# Designing a nanobody against a HigA antitoxin

The target is a HigA family addiction module antitoxin from Pseudomonadota.

Target sequence: MTSLQVPVHPGEILKHEFLDELGLSAGRLARHIHVPRTRIERLVKEETSMTVDTATRLSKAFGTSVEFWINL

Starting nanobody, numbered sequentially along its chain: QVQLQESGGGLVQAGGSLRLSCAASGNTSSILYVGWYRQAPGKEREFVAGILGDLTLYADSVKGRFTISRDNAKNTVYLQMNSLKPEDTAVYYCAAKLRGSLNLYWGQGTQVTVSS

Co-folded model of the target and the binder:
Amino acid sequence: MTSLQVPVHPGEILKHEFLDELGLSAGRLARHIHVPRTRIERLVKEETSMTVDTATRLSKAFGTSVEFWINL
Amino acid sequence: QVQLQESGGGLVQAGGSLRLSCAASGNTSSILYVGWYRQAPGKEREFVAGILGDLTLYADSVKGRFTISRDNAKNTVYLQMNSLKPEDTAVYYCAAKLRGSLNLYWGQGTQVTVSS
Repeated sequence: MTSLQVPVHPGEILKHEFLDELGLSAGRLARHIHVPRTRIERLVKEETSMTVDTATRLSKAFGTSVEFWINL
Repeated sequence: QVQLQESGGGLVQAGGSLRLSCAASGNTSSILYVGWYRQAPGKEREFVAGILGDLTLYADSVKGRFTISRDNAKNTVYLQMNSLKPEDTAVYYCAAKLRGSLNLYWGQGTQVTVSS
């Protein structure tokens, strides 16, 4: 996106457009994609950045591209 | 796009069972997730159960009583509802999330009424 918009942290998208909407908890997602629960929790709280490893795992889980998560 | 049609609702006595069906048509290969939601009169729509790939998800209020399943050959997701209670009375909606989309696509809903 090249418009004049406030950047959205990828954790916000993960929480609101995926976890909350689908009834999926951070812990349940973490177990599903084989990462520590705290990795997903910190991402949702916007305390850490999206990593390539996490983006790759989320892309497989949700059918997105890796670039969707990285370029947010 | 995708179209969703719910069926299987009706009137049932408490303790009984119903099976809801959510039949999908259109671009069904794009479906990532199917969920069941319900809305009782005067209440907000709430999550009931969902299936994301092989992962099944349940609201605490229905865990152990409801089972979600999928028949890919028929492009249909089922909600088996056992041990029904009057508080399960609601319009039940199925919804789908497509790959790469931020939006849910909703069915028209089917009424479930549980009498005491």

All structures and binding outcomes here are computed, and none has been tested by experiment.

## 1. Positions 32, 56 and 97

The binder's Leu32 rests on target Phe62, and Thr56 hydrogen-bonds through its backbone to target Arg28. Lys97 touches the target's Phe18 and Leu22, bonds to its Glu17 backbone and salt-bridges its Glu21. What do Leu32 to Val, Thr56 to Leu and Lys97 to Leu together do to affinity?

Prediction: They lower it.

No reliable complex emerges. Losing lysine's charge may matter, but the three replacements cannot be separated.

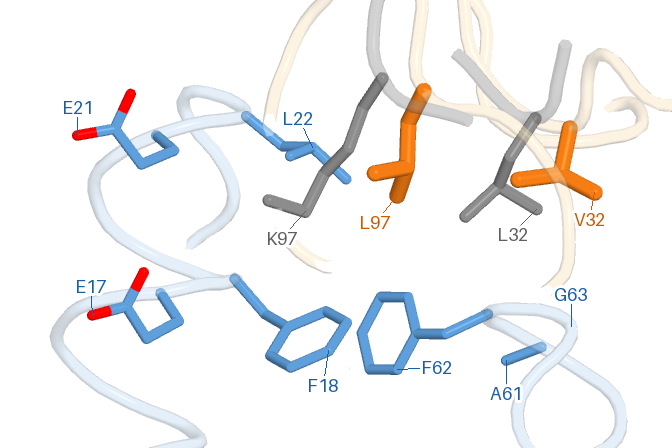
Binder Lys97 to Leu and Leu32 to Val near target Phe18, Glu21 and Phe62, with old side chains gray, new ones orange and target residues blue. These views use one predicted model apiece and draw its polar contacts as dashes; the description keeps to bonds found in a majority of the models.

## 2. Positions 33, 55, 56 and 102

The binder's Tyr33 lies against target Leu22 and hydrogen-bonds to its backbone. Leu55 meets target His32, Thr56 target Arg28, and Leu102 target Glu17, Phe18 and Phe68. Do Tyr33 to Phe, Leu55 to Tyr, Thr56 to Ile and Leu102 to Tyr improve recognition?

Prediction: No, recognition worsens greatly.

The binder's placement becomes uncertain. Phenylalanine lacks tyrosine's hydrogen-bonding hydroxyl, and the new rings may crowd the interface.

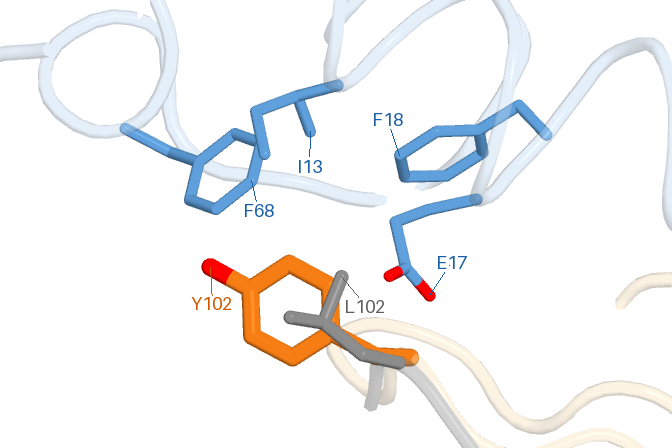
Binder Leu102 to Tyr beside target Glu17, Phe18 and Phe68.

## 3. Positions 33, 57 and 104

The binder's Tyr33, Leu57 and Leu104 touch target Leu22, Leu24 and Glu21, respectively. Could you say whether Tyr33 to Val, Leu57 to Thr and Leu104 to Asn improve affinity?

Prediction: No, affinity drops.

The mutant has no dependable binding position. Each replacement removes nonpolar surface, which probably thins the packing.

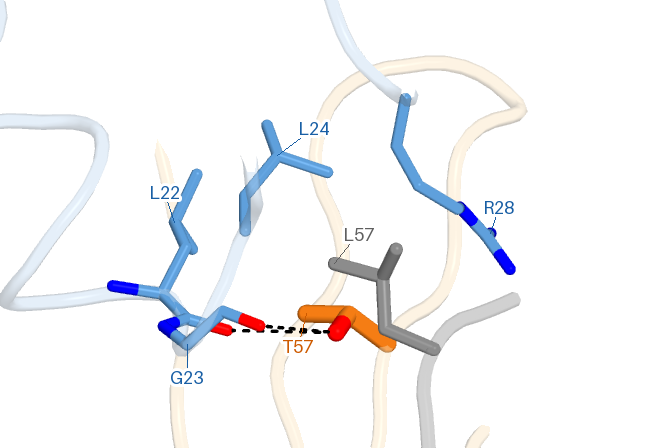
Binder Leu57 to Thr beside target Leu24 and Arg28.

## 4. Positions 52, 55 and 57

In the binder's CDR2 loop, Leu52 grazes target Leu22, Leu24, Ala61 and Phe62, while Leu55 meets target His32 and Leu57 target Leu24. Do Leu52 to Glu, Leu55 to Ile and Leu57 to Phe weaken the interaction?

Prediction: Yes, severely.

No convincing arrangement is found. Burying glutamate among nonpolar residues could be costly, though either accompanying replacement may contribute.

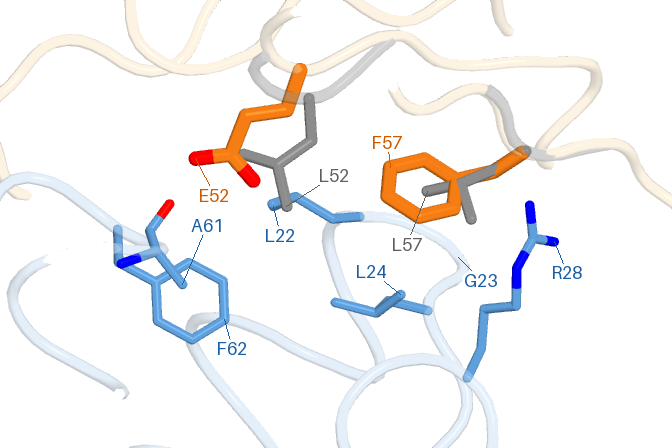
Binder Leu57 to Phe and Leu52 to Glu, overlaid on the earlier pose, near target Leu24 and Phe62.

## 5. Position 56

The binder's Thr56, in CDR2, makes a backbone hydrogen bond to target Arg28. How does Thr56 to Leu affect complex formation?

Prediction: Complex formation is favored, and this mutant becomes the best design so far.

The bond survives, as a main-chain bond can when the side chain changes. No new contact explains the gain.

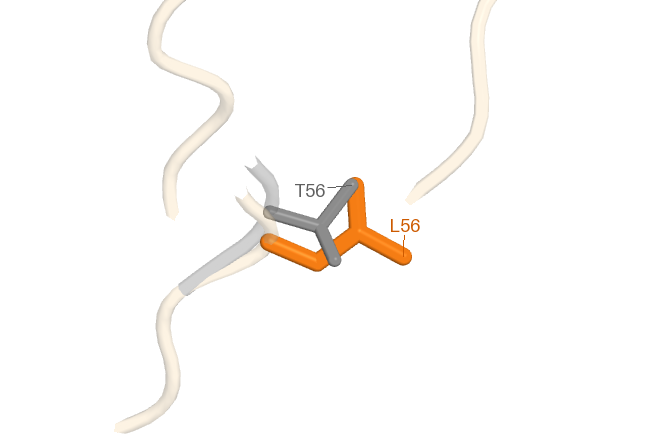
Binder Thr56 to Leu, with no target residue close enough to draw.

## 6. Position 100

The binder's Gly100, in CDR3, shares a backbone-to-backbone hydrogen bond with target Gly63. After Gly100 to Leu, is binding more or less avid?

Prediction: Less avid, it seems, so glycine stays.

Leucine keeps the bond and adds packing against target Thr64, so the contacts do not explain the decline. Perhaps this version of the loop benefits from glycine's flexibility.

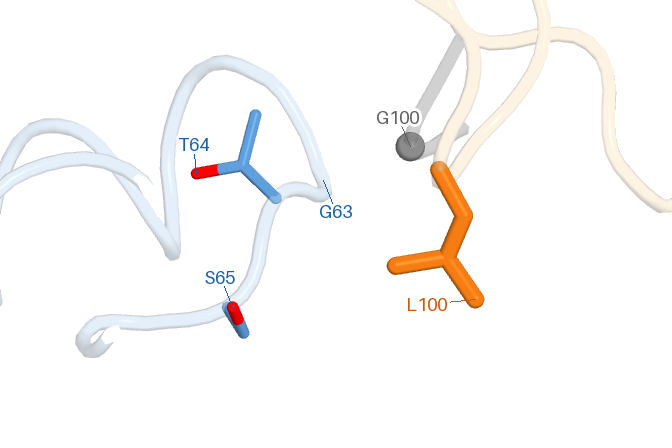
Binder Gly100 to Leu beside target Gly63, Thr64 and Ser65.

## 7. Position 102

The binder's Leu102, in CDR3, sits against target Phe18 and Phe68. What does Leu102 to Val do to affinity?

Prediction: It lowers it sharply.

The complex can no longer be modelled with confidence. With the rest of the loop unchanged, the shorter valine may struggle to reach the aromatic rings.

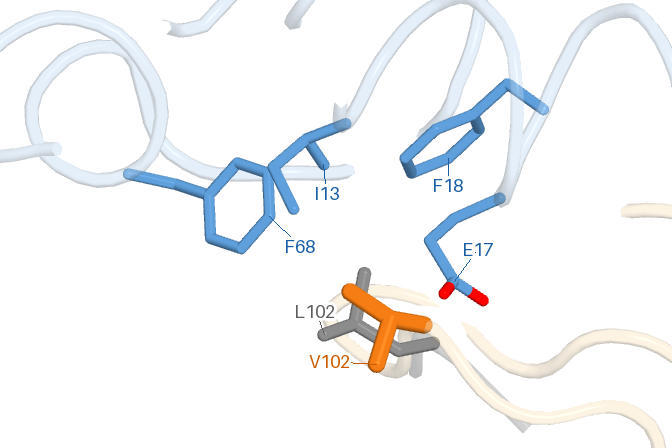
Binder Leu102 to Val beside target Phe18 and Phe68.

## 8. Positions 29, 32 and 101

The binder's Ser29 (CDR1) and Ser101 (CDR3) make no lasting target contact, while Leu32 (CDR1) rests on target Phe62. Do Ser29 to Tyr, Leu32 to Val and Ser101 to Tyr improve recognition?

Prediction: Yes, greatly, and all three are carried forward.

Neither tyrosine steadily touches the target, and Val32 only brushes target Phe62 and Gly63. Binder Leu52 now settles against that phenylalanine, while Lys97 loses its salt bridge to target Glu21. The loops may seat better, but no single replacement can take the credit.

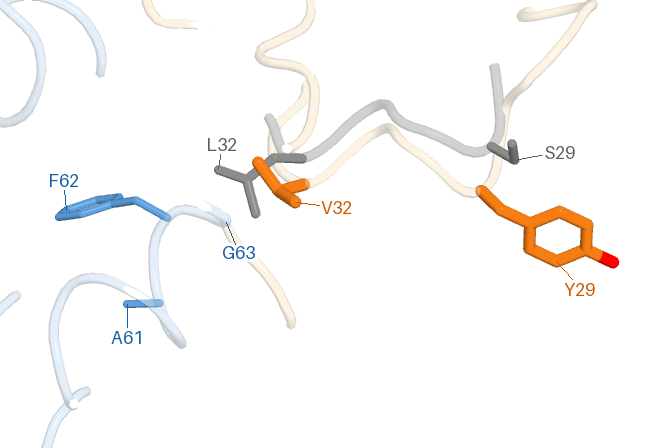
Binder Leu32 to Val and Ser29 to Tyr, with target Ala61, Phe62 and Gly63.

## 9. Positions 32, 52, 57 and 100

The binder's Val32 brushes target Phe62, Leu52 presses on it, Leu57 meets target Leu24, and Gly100 bonds to target Gly63. Would Val32 to Leu, Leu52 to Phe, Leu57 to Gln and Gly100 to Asp improve affinity?

Prediction: No, affinity drops.

Leu32 regains target Phe62, and Phe52 spans the target's Leu24, His32, Ala61 and Phe62. Gln57 touches the target's Gly23 and Leu24 and hydrogen-bonds to its Arg28, while Asp100 keeps the backbone bond. The loss is unexplained: more contacts need not mean a better fit.

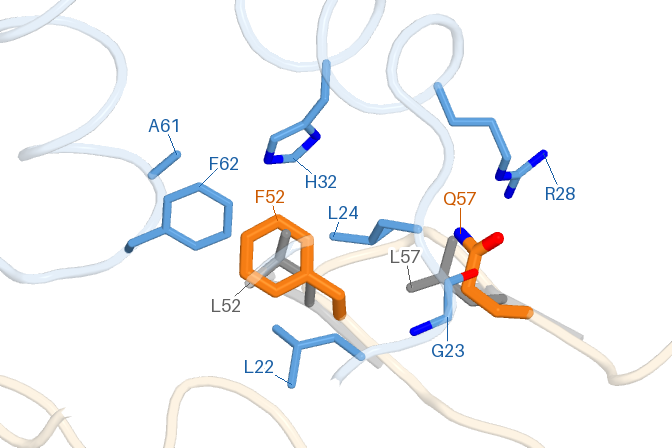
Binder Leu52 to Phe and Leu57 to Gln near target Leu24, Arg28, His32 and Phe62.

## 10. Positions 33, 57, 99 and 104

The binder's Tyr33, Leu57, Arg99 and Leu104 contact target Leu22, Leu24, Gly63 and Glu21, respectively. Do Tyr33 to Phe, Leu57 to Ile, Arg99 to Ile and Leu104 to Phe weaken the interaction?

Prediction: Yes, markedly.

No trustworthy pose remains. The missing Tyr33 hydroxyl is again a suspect, alongside three changes of shape.

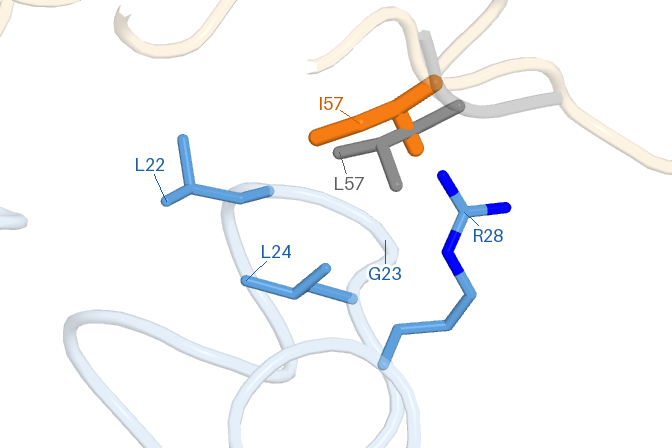
Binder Leu57 to Ile beside target Leu24 and Arg28.

## 11. Position 97

The binder's Lys97, in CDR3, now lies against target Phe18 and Leu22. How does Lys97 to Leu affect complex formation?

Prediction: Complex formation is strongly disfavored.

The binder finds no assured placement. The salt bridge was already gone, so the cause may be lysine's longer reach, which this version of the loop could need.

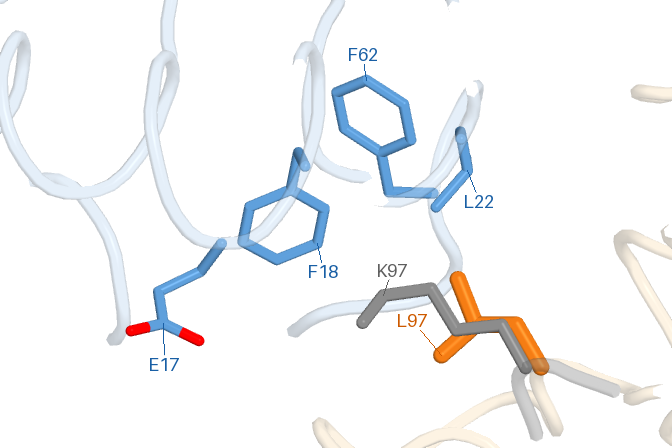
Binder Lys97 to Leu beside target Phe18 and Leu22.

## 12. Positions 53, 97, 100 and 102

The binder's Gly53, in CDR2, has no lasting target contact. Lys97 touches target Phe18 and Leu22, Gly100 bonds to target Gly63, and Leu102 meets target Glu17 and Phe18. After Gly53 to Asp, Lys97 to Leu, Gly100 to Leu and Leu102 to Val, is binding more or less avid?

Prediction: More avid, it seems, and all four enter the best design so far.

Asp53 reaches target His32, Leu97 touches target Phe18, and Val102 meets target Phe18 and Phe68. Leu100 keeps its backbone bond and adds target Thr64, while Arg99 eases off target Gly63. Each CDR3 replacement did worse alone, although two were tested on an earlier design. They may repack cooperatively, or Asp53 may compensate.

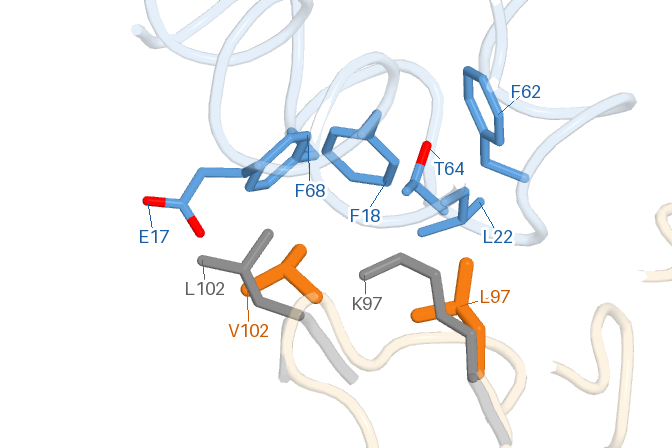
Binder Leu102 to Val and Lys97 to Leu near target Phe18, Leu22 and Phe68.

## 13. Position 104

The binder's Leu104, in CDR3, lies along target Glu21. What does Leu104 to Gln do to affinity?

Prediction: It lowers it steeply.

No reliable complex forms in the model. Glutamate has a nonpolar stem as well as a charged tip, and leucine probably covers that stem better than a polar amide does.

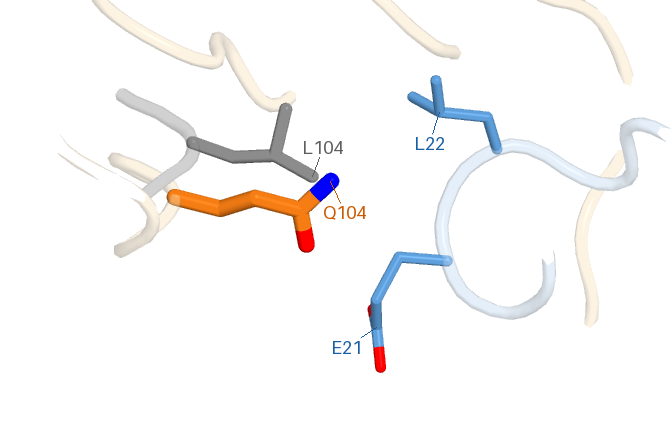
Binder Leu104 to Gln beside target Glu21 and Leu22.

## 14. Positions 52, 53, 97 and 104

The binder's Leu52, Asp53, Leu97 and Leu104 touch target Phe62, His32, Phe18 and Glu21, respectively. Do Leu52 to Pro, Asp53 to Tyr, Leu97 to Tyr and Leu104 to Lys improve recognition?

Prediction: No, recognition is much worse.

The pose is uncertain, despite the chance of pairing lysine with target Glu21. Proline may distort CDR2, and the tyrosines may be too bulky.

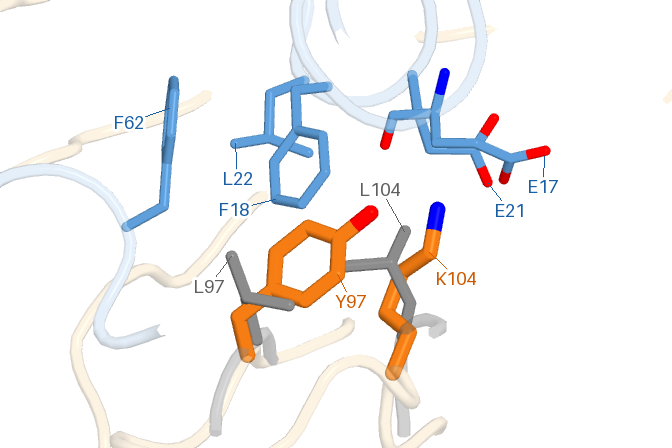
Binder Leu97 to Tyr and Leu104 to Lys, overlaid on the earlier pose, near target Phe18 and Glu21.

## 15. Position 97

The binder's Leu97 rests against target Phe18. Could you say whether Leu97 to Tyr improves affinity?

Prediction: No, affinity falls a long way.

Tyrosine touches target Phe18 and Leu22, but binder Asp53 loses target His32 and Leu104 loses target Glu21. The rigid ring seems to gain local contact by displacing other parts of the interface.

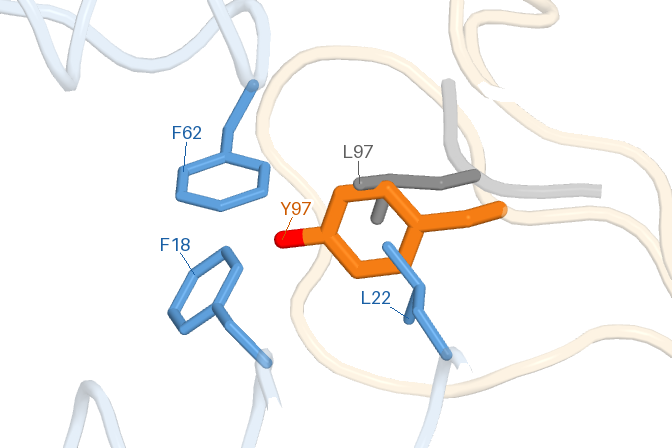
Binder Leu97 to Tyr beside target Phe18, Leu22 and Phe62.

## 16. Position 99

The binder's Arg99, in CDR3, only skims target Gly63. Does Arg99 to Asn weaken the interaction?

Prediction: Yes, it does.

Asparagine sits more closely against target Gly63, and binder Leu100 gains target Ser65. These contacts do not account for the decline.

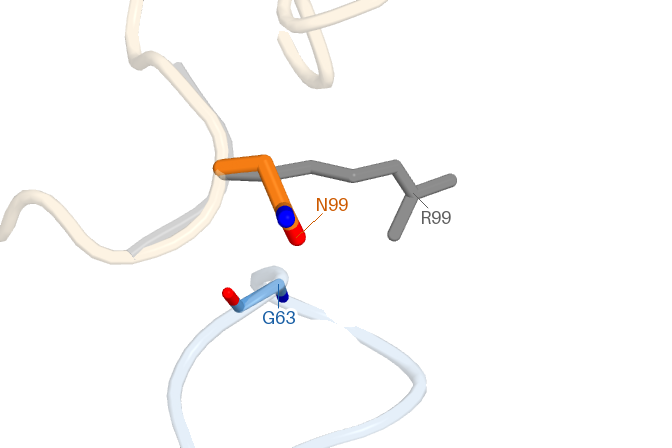
Binder Arg99 to Asn beside target Gly63.

## 17. Positions 33, 52, 57 and 102

The binder's Tyr33 holds target Leu22, Leu52 meets target Phe62, Leu57 target Leu24, and Val102 target Phe18 and Phe68. How do Tyr33 to Leu, Leu52 to Phe, Leu57 to Tyr and Val102 to Met affect complex formation?

Prediction: It is heavily disfavored.

No credible pose results. Removing the Tyr33 hydroxyl while enlarging three packing residues may spoil the fit.

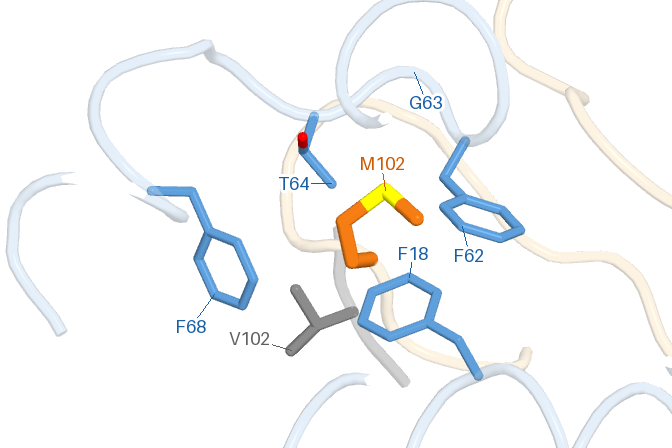
Binder Val102 to Met, overlaid on the earlier pose, near target Phe18 and Phe68.

## 18. Positions 57, 100 and 104

The binder's Leu57 touches target Leu24, Leu100 target Gly63 and Thr64, and Leu104 target Glu21. After Leu57 to Phe, Leu100 to Val and Leu104 to Met, is binding more or less avid?

Prediction: Far less avid, it seems.

The binder cannot be placed confidently. All three positions stay hydrophobic, which suggests that shape matters too.

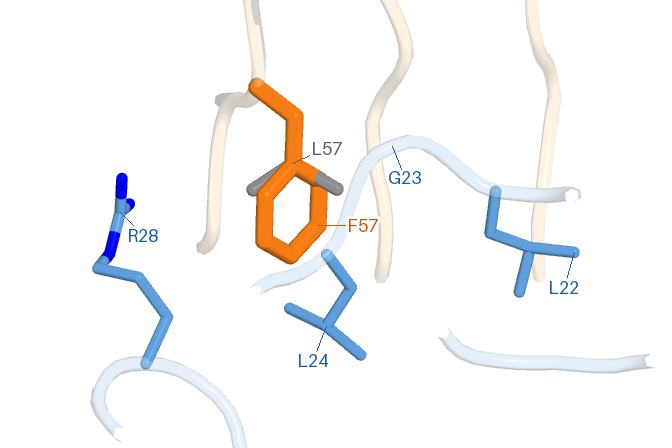
Binder Leu57 to Phe, overlaid on the earlier pose, near target Leu24 and Arg28.

## 19. Position 104

The binder's Leu104 rests on target Glu21. What does Leu104 to Phe do to affinity?

Prediction: It lowers it substantially.

Phenylalanine touches target Glu21 and Leu22, which also gain contact with binder Tyr37 and Leu52, respectively. However, Tyr33 loses its hydrogen bond to target Leu22, and Val102 leaves target Phe18. The larger ring probably shifts the binder off these anchors.

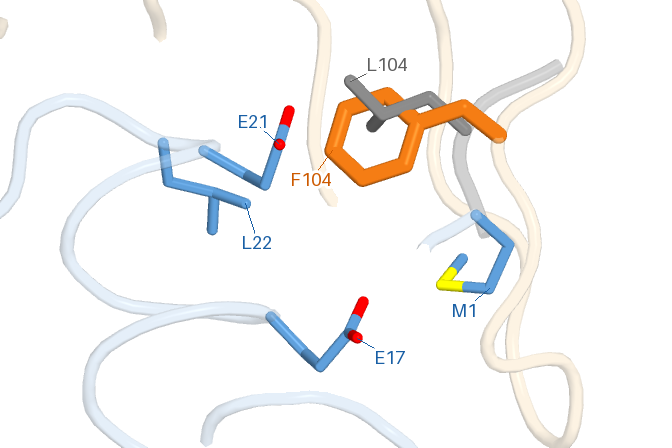
Binder Leu104 to Phe beside target Glu17, Glu21 and Leu22.

## What the predictions favor

The best design overall is mutant 12, which combines its replacements with those of mutants 5 and 8. It has a confidently modelled interface and is predicted to bind far better than the starting nanobody.

Final sequence: QVQLQESGGGLVQAGGSLRLSCAASGNTYSIVYVGWYRQAPGKEREFVAGILDDLLLYADSVKGRFTISRDNAKNTVYLQMNSLKPEDTAVYYCAALLRLYVNLYWGQGTQVTVSS

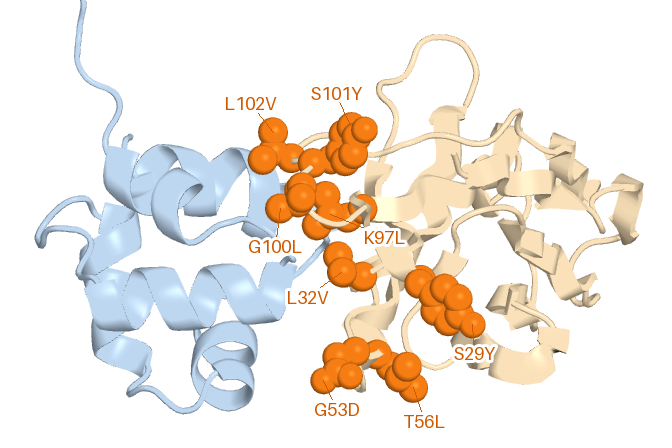
The final complex, with the target pale blue, the binder pale orange and side chains that differ from the start as orange spheres.

The predictions favor moderately sized aliphatic side chains against the target's hydrophobic surface. Binder Leu97 and Val102 cover target Phe18, with Val102 also on target Phe68. Leu52 meets target Phe62, Leu57 target Leu24, Leu100 target Thr64, and Leu104 target Glu21. Framework Phe47 covers target Leu22 and Gly23, while Asp53 and Leu55 adjoin target His32.

The hydrogen bonds all involve backbone. Binder Tyr33 and Tyr37 reach the main chain of target Leu22 and Glu21, while the binder's own backbone at 56 and 100 holds target Arg28 and Gly63. No salt bridge appears necessary.

The clearest things to avoid are tyrosine at binder position 97, glutamine or phenylalanine at 104, and asparagine at 99. Keeping Tyr33 and Leu57 looks prudent, although they were only replaced in combinations. Above all, the predictions favor judging CDR3 as a unit, since Leu97, Leu100 and Val102 were improvements only when introduced together with Asp53.